A phenylalanine on one of the target's helices lies at the center of this site, with residues from all three binding loops (CDRs) of a nanobody gathered around it. The target is a helix-turn-helix transcriptional regulator. All structures and outcomes here are computed predictions, and none is a laboratory measurement.

Target sequence: MQPAARHLLRAKDLADARYFEPLTVADLAAAAALSPAHFSREFKRAFGEAPHQYLLTRRLERAAALLRNTDRSVTDICFAVGLGSLGSFTTSFRRVYGASPGDYRDSFPPARRHIRIPGCVAQAYGRPQNRTFREVAAS

Starting nanobody: EVQLVESGGGLVQPGGSLTLSCAASGFTFSRYNMAWYRQAPGKKRELVAFITAGGNTDYMDSVKGRFTISRDNAKNSVYLQMNSLRAEDTAVYYCAANDGRTGEISWGQGTLVTVSS

In silico complex, binder last:
Amino acid sequence: MQPAARHLLRAKDLADARYFEPLTVADLAAAAALSPAHFSREFKRAFGEAPHQYLLTRRLERAAALLRNTDRSVTDICFAVGLGSLGSFTTSFRRVYGASPGDYRDSFPPARRHIRIPGCVAQAYGRPQNRTFREVAAS
Amino acid sequence: EVQLVESGGGLVQPGGSLTLSCAASGFTFSRYNMAWYRQAPGKKRELVAFITAGGNTDYMDSVKGRFTISRDNAKNSVYLQMNSLRAEDTAVYYCAANDGRTGEISWGQGTLVTVSS
Repeated sequence: MQPAARHLLRAKDLADARYFEPLTVADLAAAAALSPAHFSREFKRAFGEAPHQYLLTRRLERAAALLRNTDRSVTDICFAVGLGSLGSFTTSFRRVYGASPGDYRDSFPPARRHIRIPGCVAQAYGRPQNRTFREVAAS
Repeated sequence: EVQLVESGGGLVQPGGSLTLSCAASGFTFSRYNMAWYRQAPGKKRELVAFITAGGNTDYMDSVKGRFTISRDNAKNSVYLQMNSLRAEDTAVYYCAANDGRTGEISWGQGTLVTVSS
């Protein structure tokens, strides 16, 4: 496979780093300096998924982590990862993970049983209590 | 610096109505998803409603048909129209923004809504 052009990699890096924002395909296309239609075709050719599907996959991966590691409601998580409706979140999540968000969570131990350990250690071994994202800097 | 300031809370009788407002500053409001949360005494904070940057809305089940979230990008404001209020709606209501820089939720200070006879 030919290496992806640098401009397409820039757009992919944006999506990977900032998927929880209300990014659009147009935002990604602008990062690649391409029109949205041209960008979508080239991105799919280079990475195997259309850009909108790529963003959705990243958001669903984050949602799954929050479902496992926090007691936040499904609605709260939908908002936190930047998804636009609970119905489409539930449908997309079931398609990717094989279960509704609630059922997926129920297949894991309750988050409230986490031991009190430093956040970096908790991320390495288990589920952080009451955290939605990995801590990058102290408050 | 993100700042969210709620207003419009107060005492209201069951069946009554209130409109909450949230004035936002310190970020590009039109690009952000916004929400209202509430926390009743002794209970966990819960999401009530959210509105995306594109105007799509969703609600918790217990408020559907009674509450309406809206936004005015020209005024950097988000609103919650609350109708048919019930005692169970009594809570401190918080405006929230999904902060794209950190991926965390930014919060206002809250406005108290009390539904009582």

Numbering runs sequentially along each chain, without an antibody scheme, making that phenylalanine the target's Phe79. Each design is built on and compared with the baseline, the best design so far.

## Design 1: N33R and G103H

With N33R and G103H, predicted affinity is lower than the baseline's. In the starting binder, Asn33 in CDR1 rests against target Phe79, while Gly103 in CDR3 grazes target Phe20. Both replacements add bulk, and the variant has no reliable placement, so neither can be singled out here.

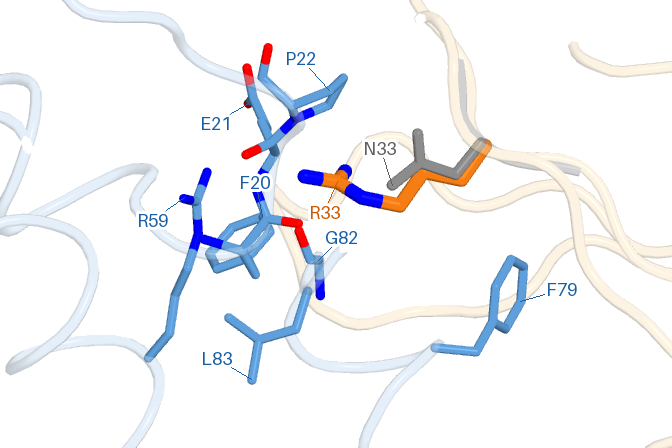
N33R laid onto the earlier pose near target Phe20, Phe79 and Gly82, with the old side chain gray, the new one orange and target residues blue. Each close-up shows one of several predicted models, with close polar atoms joined by dashes; the discussion ignores those that don't recur across predictions.

## Design 2: N33Q

The computed effect of N33Q on binding is unfavorable. Glutamine keeps the amide of the asparagine beside target Phe79 but reaches one carbon farther. That length may fit poorly, though the bound arrangement is too uncertain to tell.

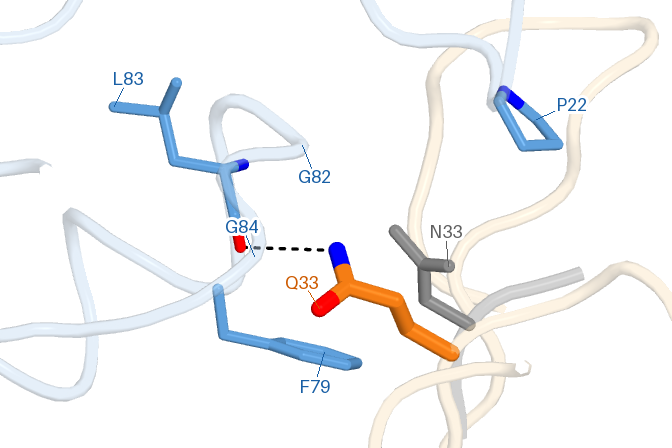
N33Q with target Pro22, Phe79 and Gly82 to Gly84.

## Design 3: R31M

The R31M variant underperforms the baseline in predicted binding. Binder Arg31, in CDR1, forms a salt bridge with target Asp27, which neutral methionine cannot make. Losing that charge pair may explain why no convincing complex emerges.

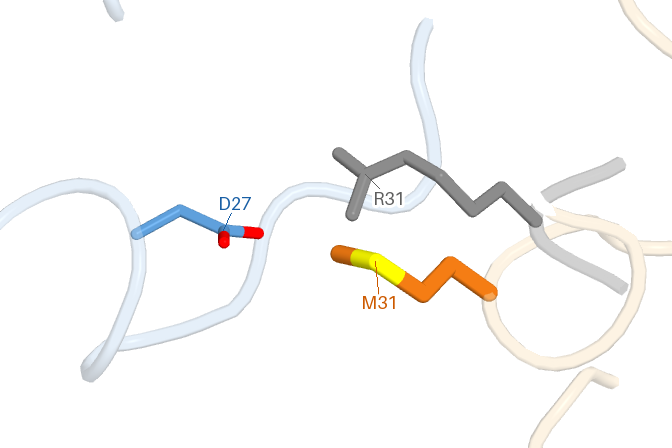
R31M with target Asp27.

## Design 4: N33R

On its own, N33R is expected to make the binder less sticky toward the target. A long, charged side chain replaces the compact amide against target Phe79, and the placement becomes uncertain. As with glutamine, a shortage of room is plausible.

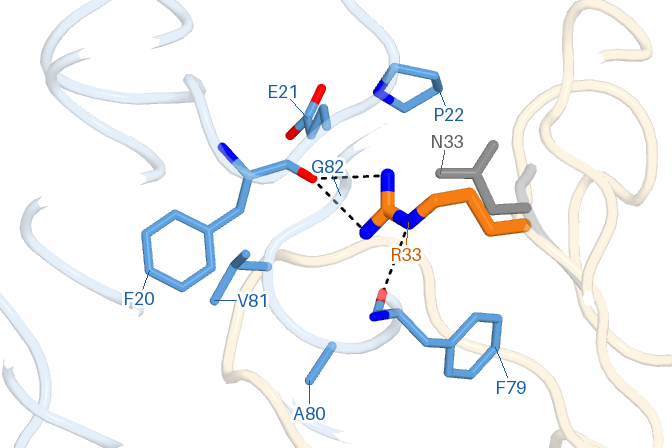
N33R with target Phe20 to Pro22 and Phe79 to Gly82.

## Design 5: R31M and G103V

Together, R31M and G103V are predicted to enhance affinity, and both enter the baseline. Binder Met31 lies against target Glu21 in place of the old salt bridge to Asp27. Where glycine only brushed target Phe20, binder Val103 nestles against the target's helical Arg62 and Leu66 and makes a backbone hydrogen bond to its Arg72. Binder Arg101 also gains a backbone hydrogen bond to target Arg62.

Because R31M alone is unfavorable, the gain points to valine, whose branched, nonpolar side chain probably anchors CDR3. Whether methionine helps in its company is untested.

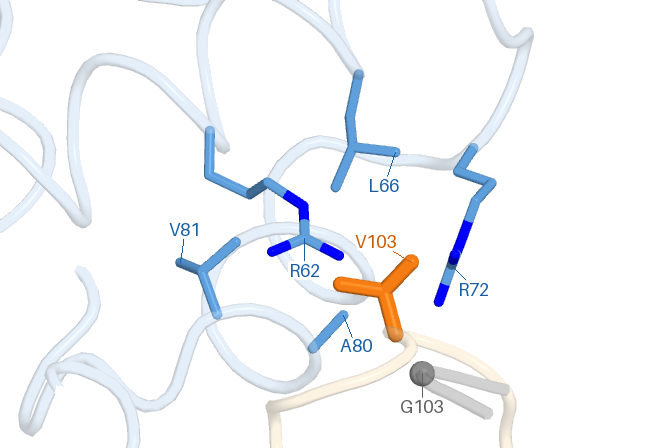
G103V with target Arg62, Leu66, Arg72, Ala80 and Val81, the old binder laid onto the new pose.

## Design 6: N98P

With N98P, predicted affinity falls far below the new baseline's. Binder Asn98, in CDR3, sits against target Phe79 and Ala80. Proline restricts the backbone and removes its hydrogen bond donor, which may distort the loop, but no dependable structure shows this.

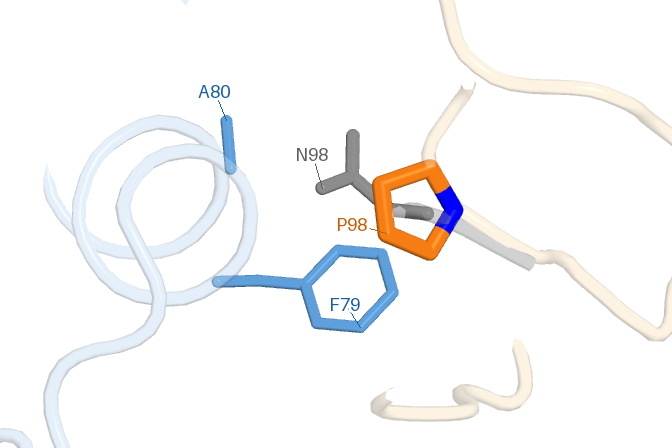
N98P laid onto the earlier pose beside target Phe79 and Ala80.

## Design 7: T52H

The modelled effect of T52H on binding is unfavorable. Binder Thr52, in CDR2, only skims target Leu83 and Gly84. Histidine presses against both and against target Gly82, hydrogen bonding to the Gly82 backbone, while binder Leu47 gains contact with target Phe79. These gains do not explain the outcome: a busier interface need not rank higher.

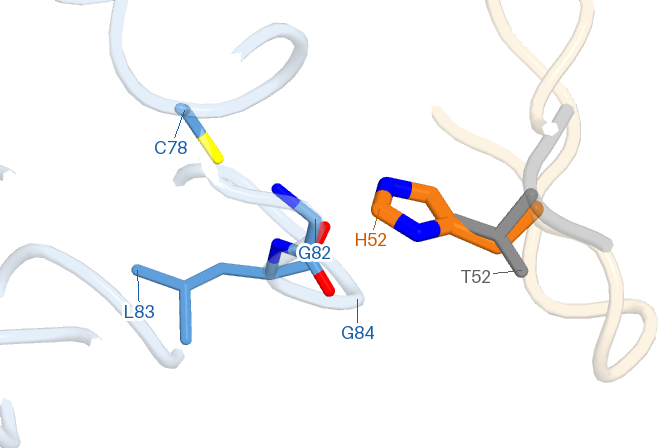
T52H with target Cys78, Gly82, Leu83 and Gly84.

## Design 8: D58R

The D58R variant greatly underperforms the baseline in computed binding. Binder Asp58, in CDR2, touches target Ser85 and hydrogen bonds to the backbone of target Leu86. A short carboxylate is well suited to accepting such a bond. Arginine probably cannot stand in for it, and the variant finds no clear position on the target.

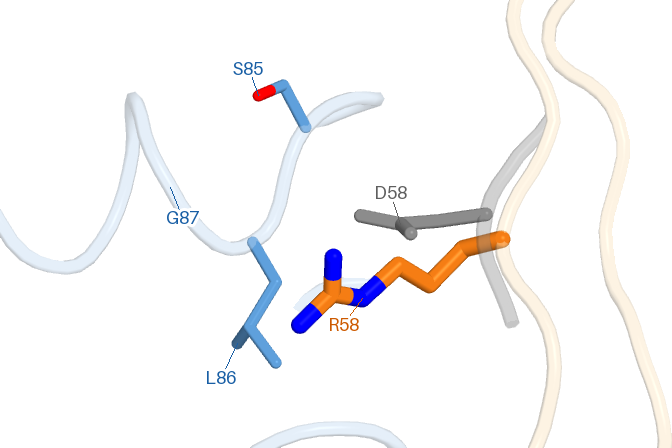
D58R with target Ser85, Leu86 and Gly87.

## Design 9: E104R

E104R is predicted to leave the binder far less sticky. Binder Glu104, in CDR3, has no consistent target contact, and the variant cannot be placed reliably, so contacts offer no explanation. Reversing the charge might disturb the loop or repel nearby target arginines.

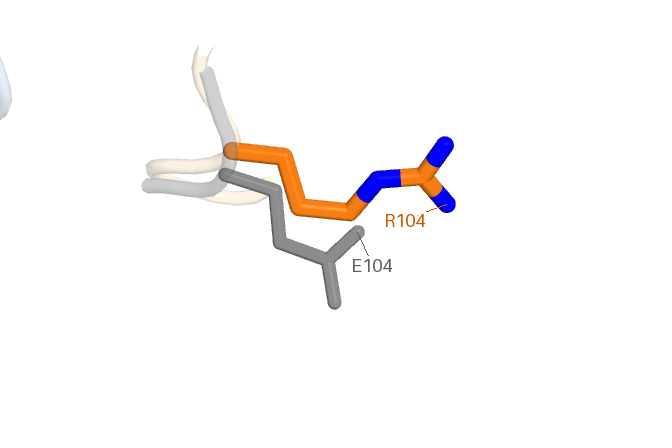
E104R, with no target residue close enough to draw.

## Design 10: N98Y and G100A

The pair N98Y and G100A is predicted to reduce affinity sharply. In the baseline's CDR3, Asn98 meets target Phe79 and Ala80, and Gly100 lightly touches target Phe20, Arg62 and Ala80. Both edits enlarge a residue and could crowd the loop, but the complex is uncertain and their effects cannot be separated.

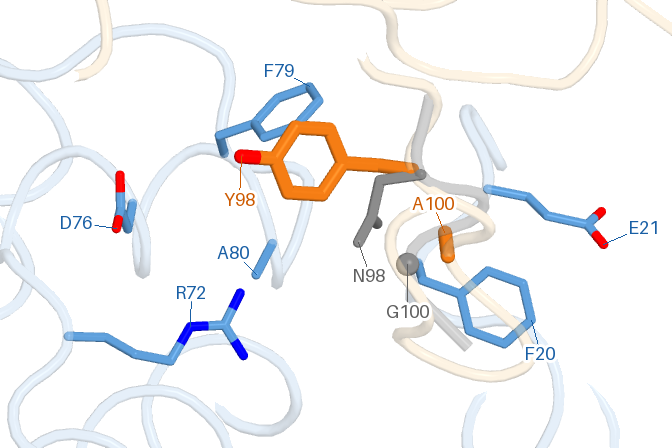
N98Y and G100A laid onto the earlier pose near target Phe20, Asp76, Phe79 and Ala80.

## Design 11: N56L

With N56L, computed affinity is far lower than the baseline's. Binder Asn56, in CDR2, leans on Gly84 in a target loop. Glycine leaves its polar backbone accessible, which may suit an amide better than leucine, whose own contacts remain unresolved.

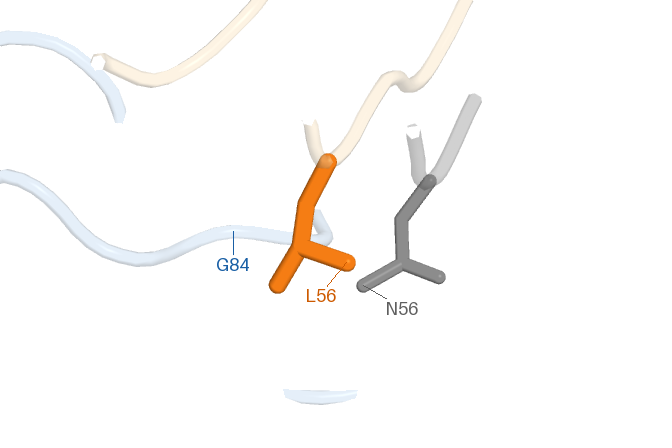
N56L with target Gly84.

## Design 12: N33D

The predicted effect of N33D on binding is strongly unfavorable. Aspartate is about the size of the asparagine against target Phe79, yet it gives no trustworthy complex. Size alone therefore cannot account for binder position 33. Taken with glutamine and arginine, this suggests a need for a side chain that is both short and neutral.

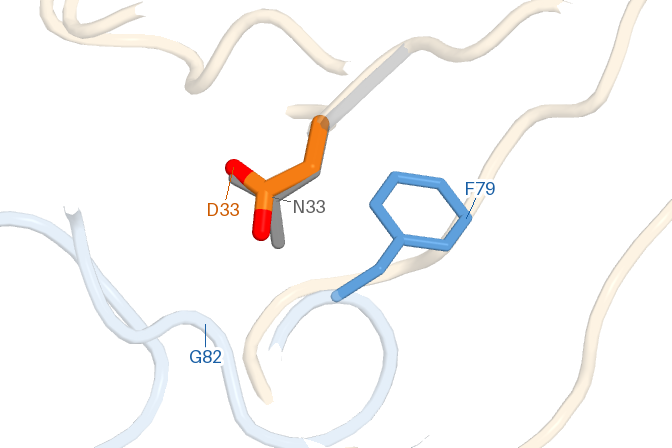
N33D laid onto the earlier pose beside target Phe79 and Gly82.

## Design 13: R101L

The R101L variant trails the baseline by a wide margin in modelled binding. Binder Arg101, in CDR3, lies against target Phe20 and makes a backbone hydrogen bond to target Arg62. Arginine's flat, charged tip can pair well with an aromatic ring. Leucine may forfeit that attraction, though where this variant sits is unclear.

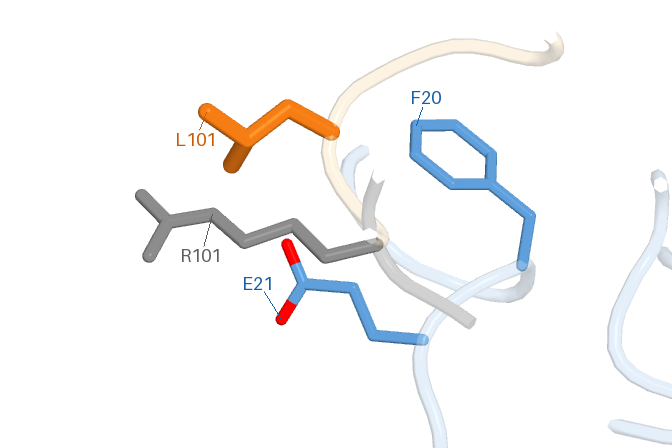
R101L with target Phe20 and Glu21.

## Design 14: Y59R

Y59R is expected to make the binder stickier toward the target, and it joins the baseline. At this CDR2 position, tyrosine and arginine alike make only glancing contact with target Leu86, so the contacts leave the gain unexplained.

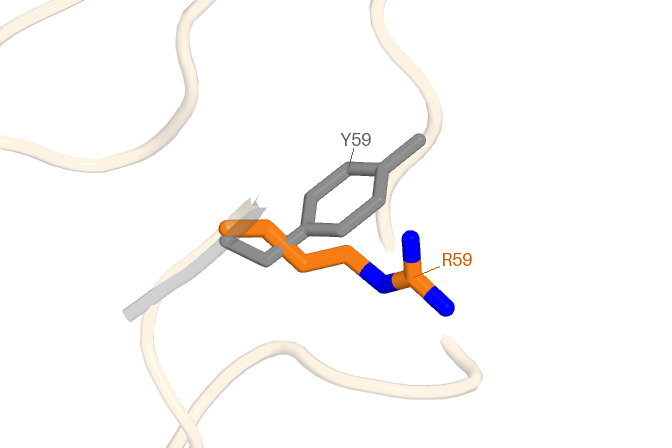
Y59R, with no target residue close enough to draw.

## Design 15: D58I and R101K

Together, D58I and R101K are predicted to cut affinity greatly. Isoleucine's side chain cannot reproduce the hydrogen bond from binder Asp58 to the target's Leu86 backbone. Lysine keeps the charge of binder Arg101 but lacks the flat group that may suit target Phe20. No credible arrangement emerges, and either edit or both could be responsible.

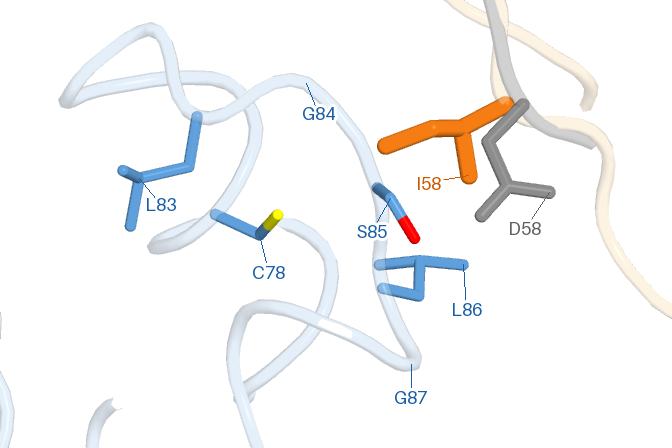
D58I laid onto the earlier pose near target Cys78 and Leu83 to Gly87.

## Design 16: T102H

With T102H, predicted affinity is far lower than the baseline's. Binder Thr102, in CDR3, scarcely reaches target Arg62, and histidine's contacts are undetermined, so direct contact explains little. The larger ring might unsettle its binder neighbors, Arg101 and Val103.

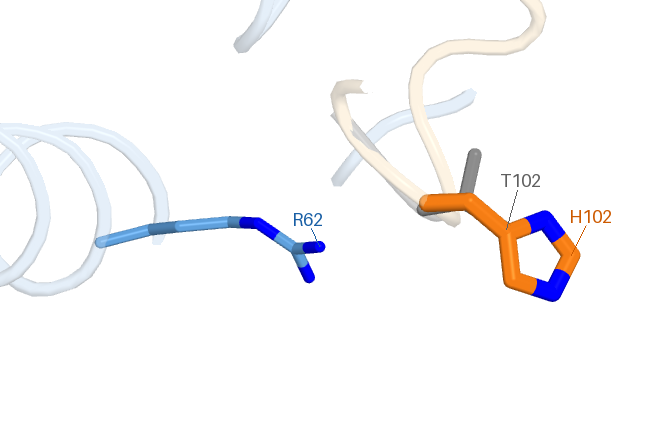
T102H with target Arg62.

## Design 17: N98A

The computed effect of N98A on binding is strongly favorable, and the edit is kept. Alanine gives up asparagine's hydrogen bond to the target's Phe79 backbone but stays against Phe79 and Ala80. The binder shifts: its Asn33 gains a hydrogen bond to the backbone of target Ala80, its Thr52 meets target Gly82, and its Val103 reaches target Val81. Meanwhile, binder Phe50 and Asp58 lose their packing against target Leu86.

A smaller side chain plausibly lets the binder settle more snugly, without proline's backbone constraint or tyrosine's bulk.

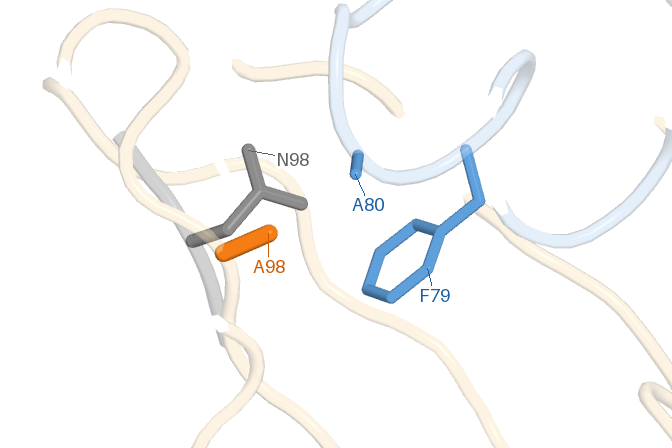
N98A with target Phe79 and Ala80.

## What the target asks of a binder

The best design overall carries R31M, Y59R, N98A and G103V. It ranks far above the start in predicted binding, and its interface is modelled with confidence.

Final sequence: EVQLVESGGGLVQPGGSLTLSCAASGFTFSMYNMAWYRQAPGKKRELVAFITAGGNTDRMDSVKGRFTISRDNAKNSVYLQMNSLRAEDTAVYYCAAADGRTVEISWGQGTLVTVSS

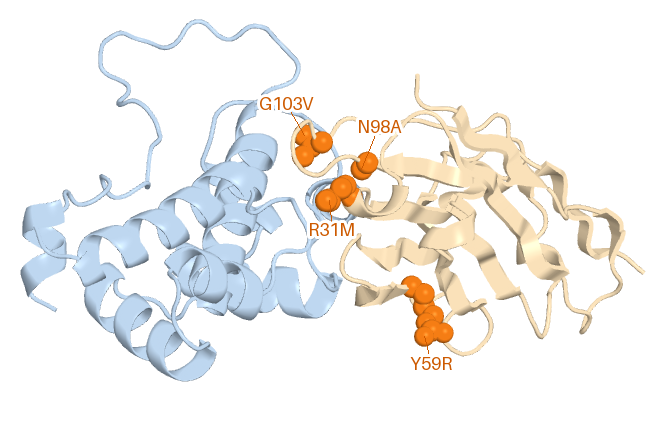
The whole final complex, with the target pale blue, the binder pale orange and the side chains that differ from the start as orange spheres.

The predictions favor enclosing target Phe79 with small binder residues (Asn33, Ala35, Ala96 and Ala98) and larger aromatic or aliphatic ones (Tyr37, Phe50 and Ile105). Of the options tried, alanine does best at binder position 98, and position 33 prefers asparagine, a short, neutral partner for the target's backbone. Framework Tyr37 also hydrogen bonds to target Asp76.

Around that center, they favor nonpolar valine at binder position 103 against target Arg62, Leu66 and Val81, arginine at 101 beside target Phe20, asparagine at 56 on target Gly84, and aspartate at 58 for the target's Leu86 backbone. Binder Arg59 helps for unclear reasons, and Met31 is supported only alongside Val103.

On the binder, the predictions argue against extra length or charge at 33, proline at 98, histidine at 52 or 102, leucine at 56 or 101, and charge reversal at 58 or 104.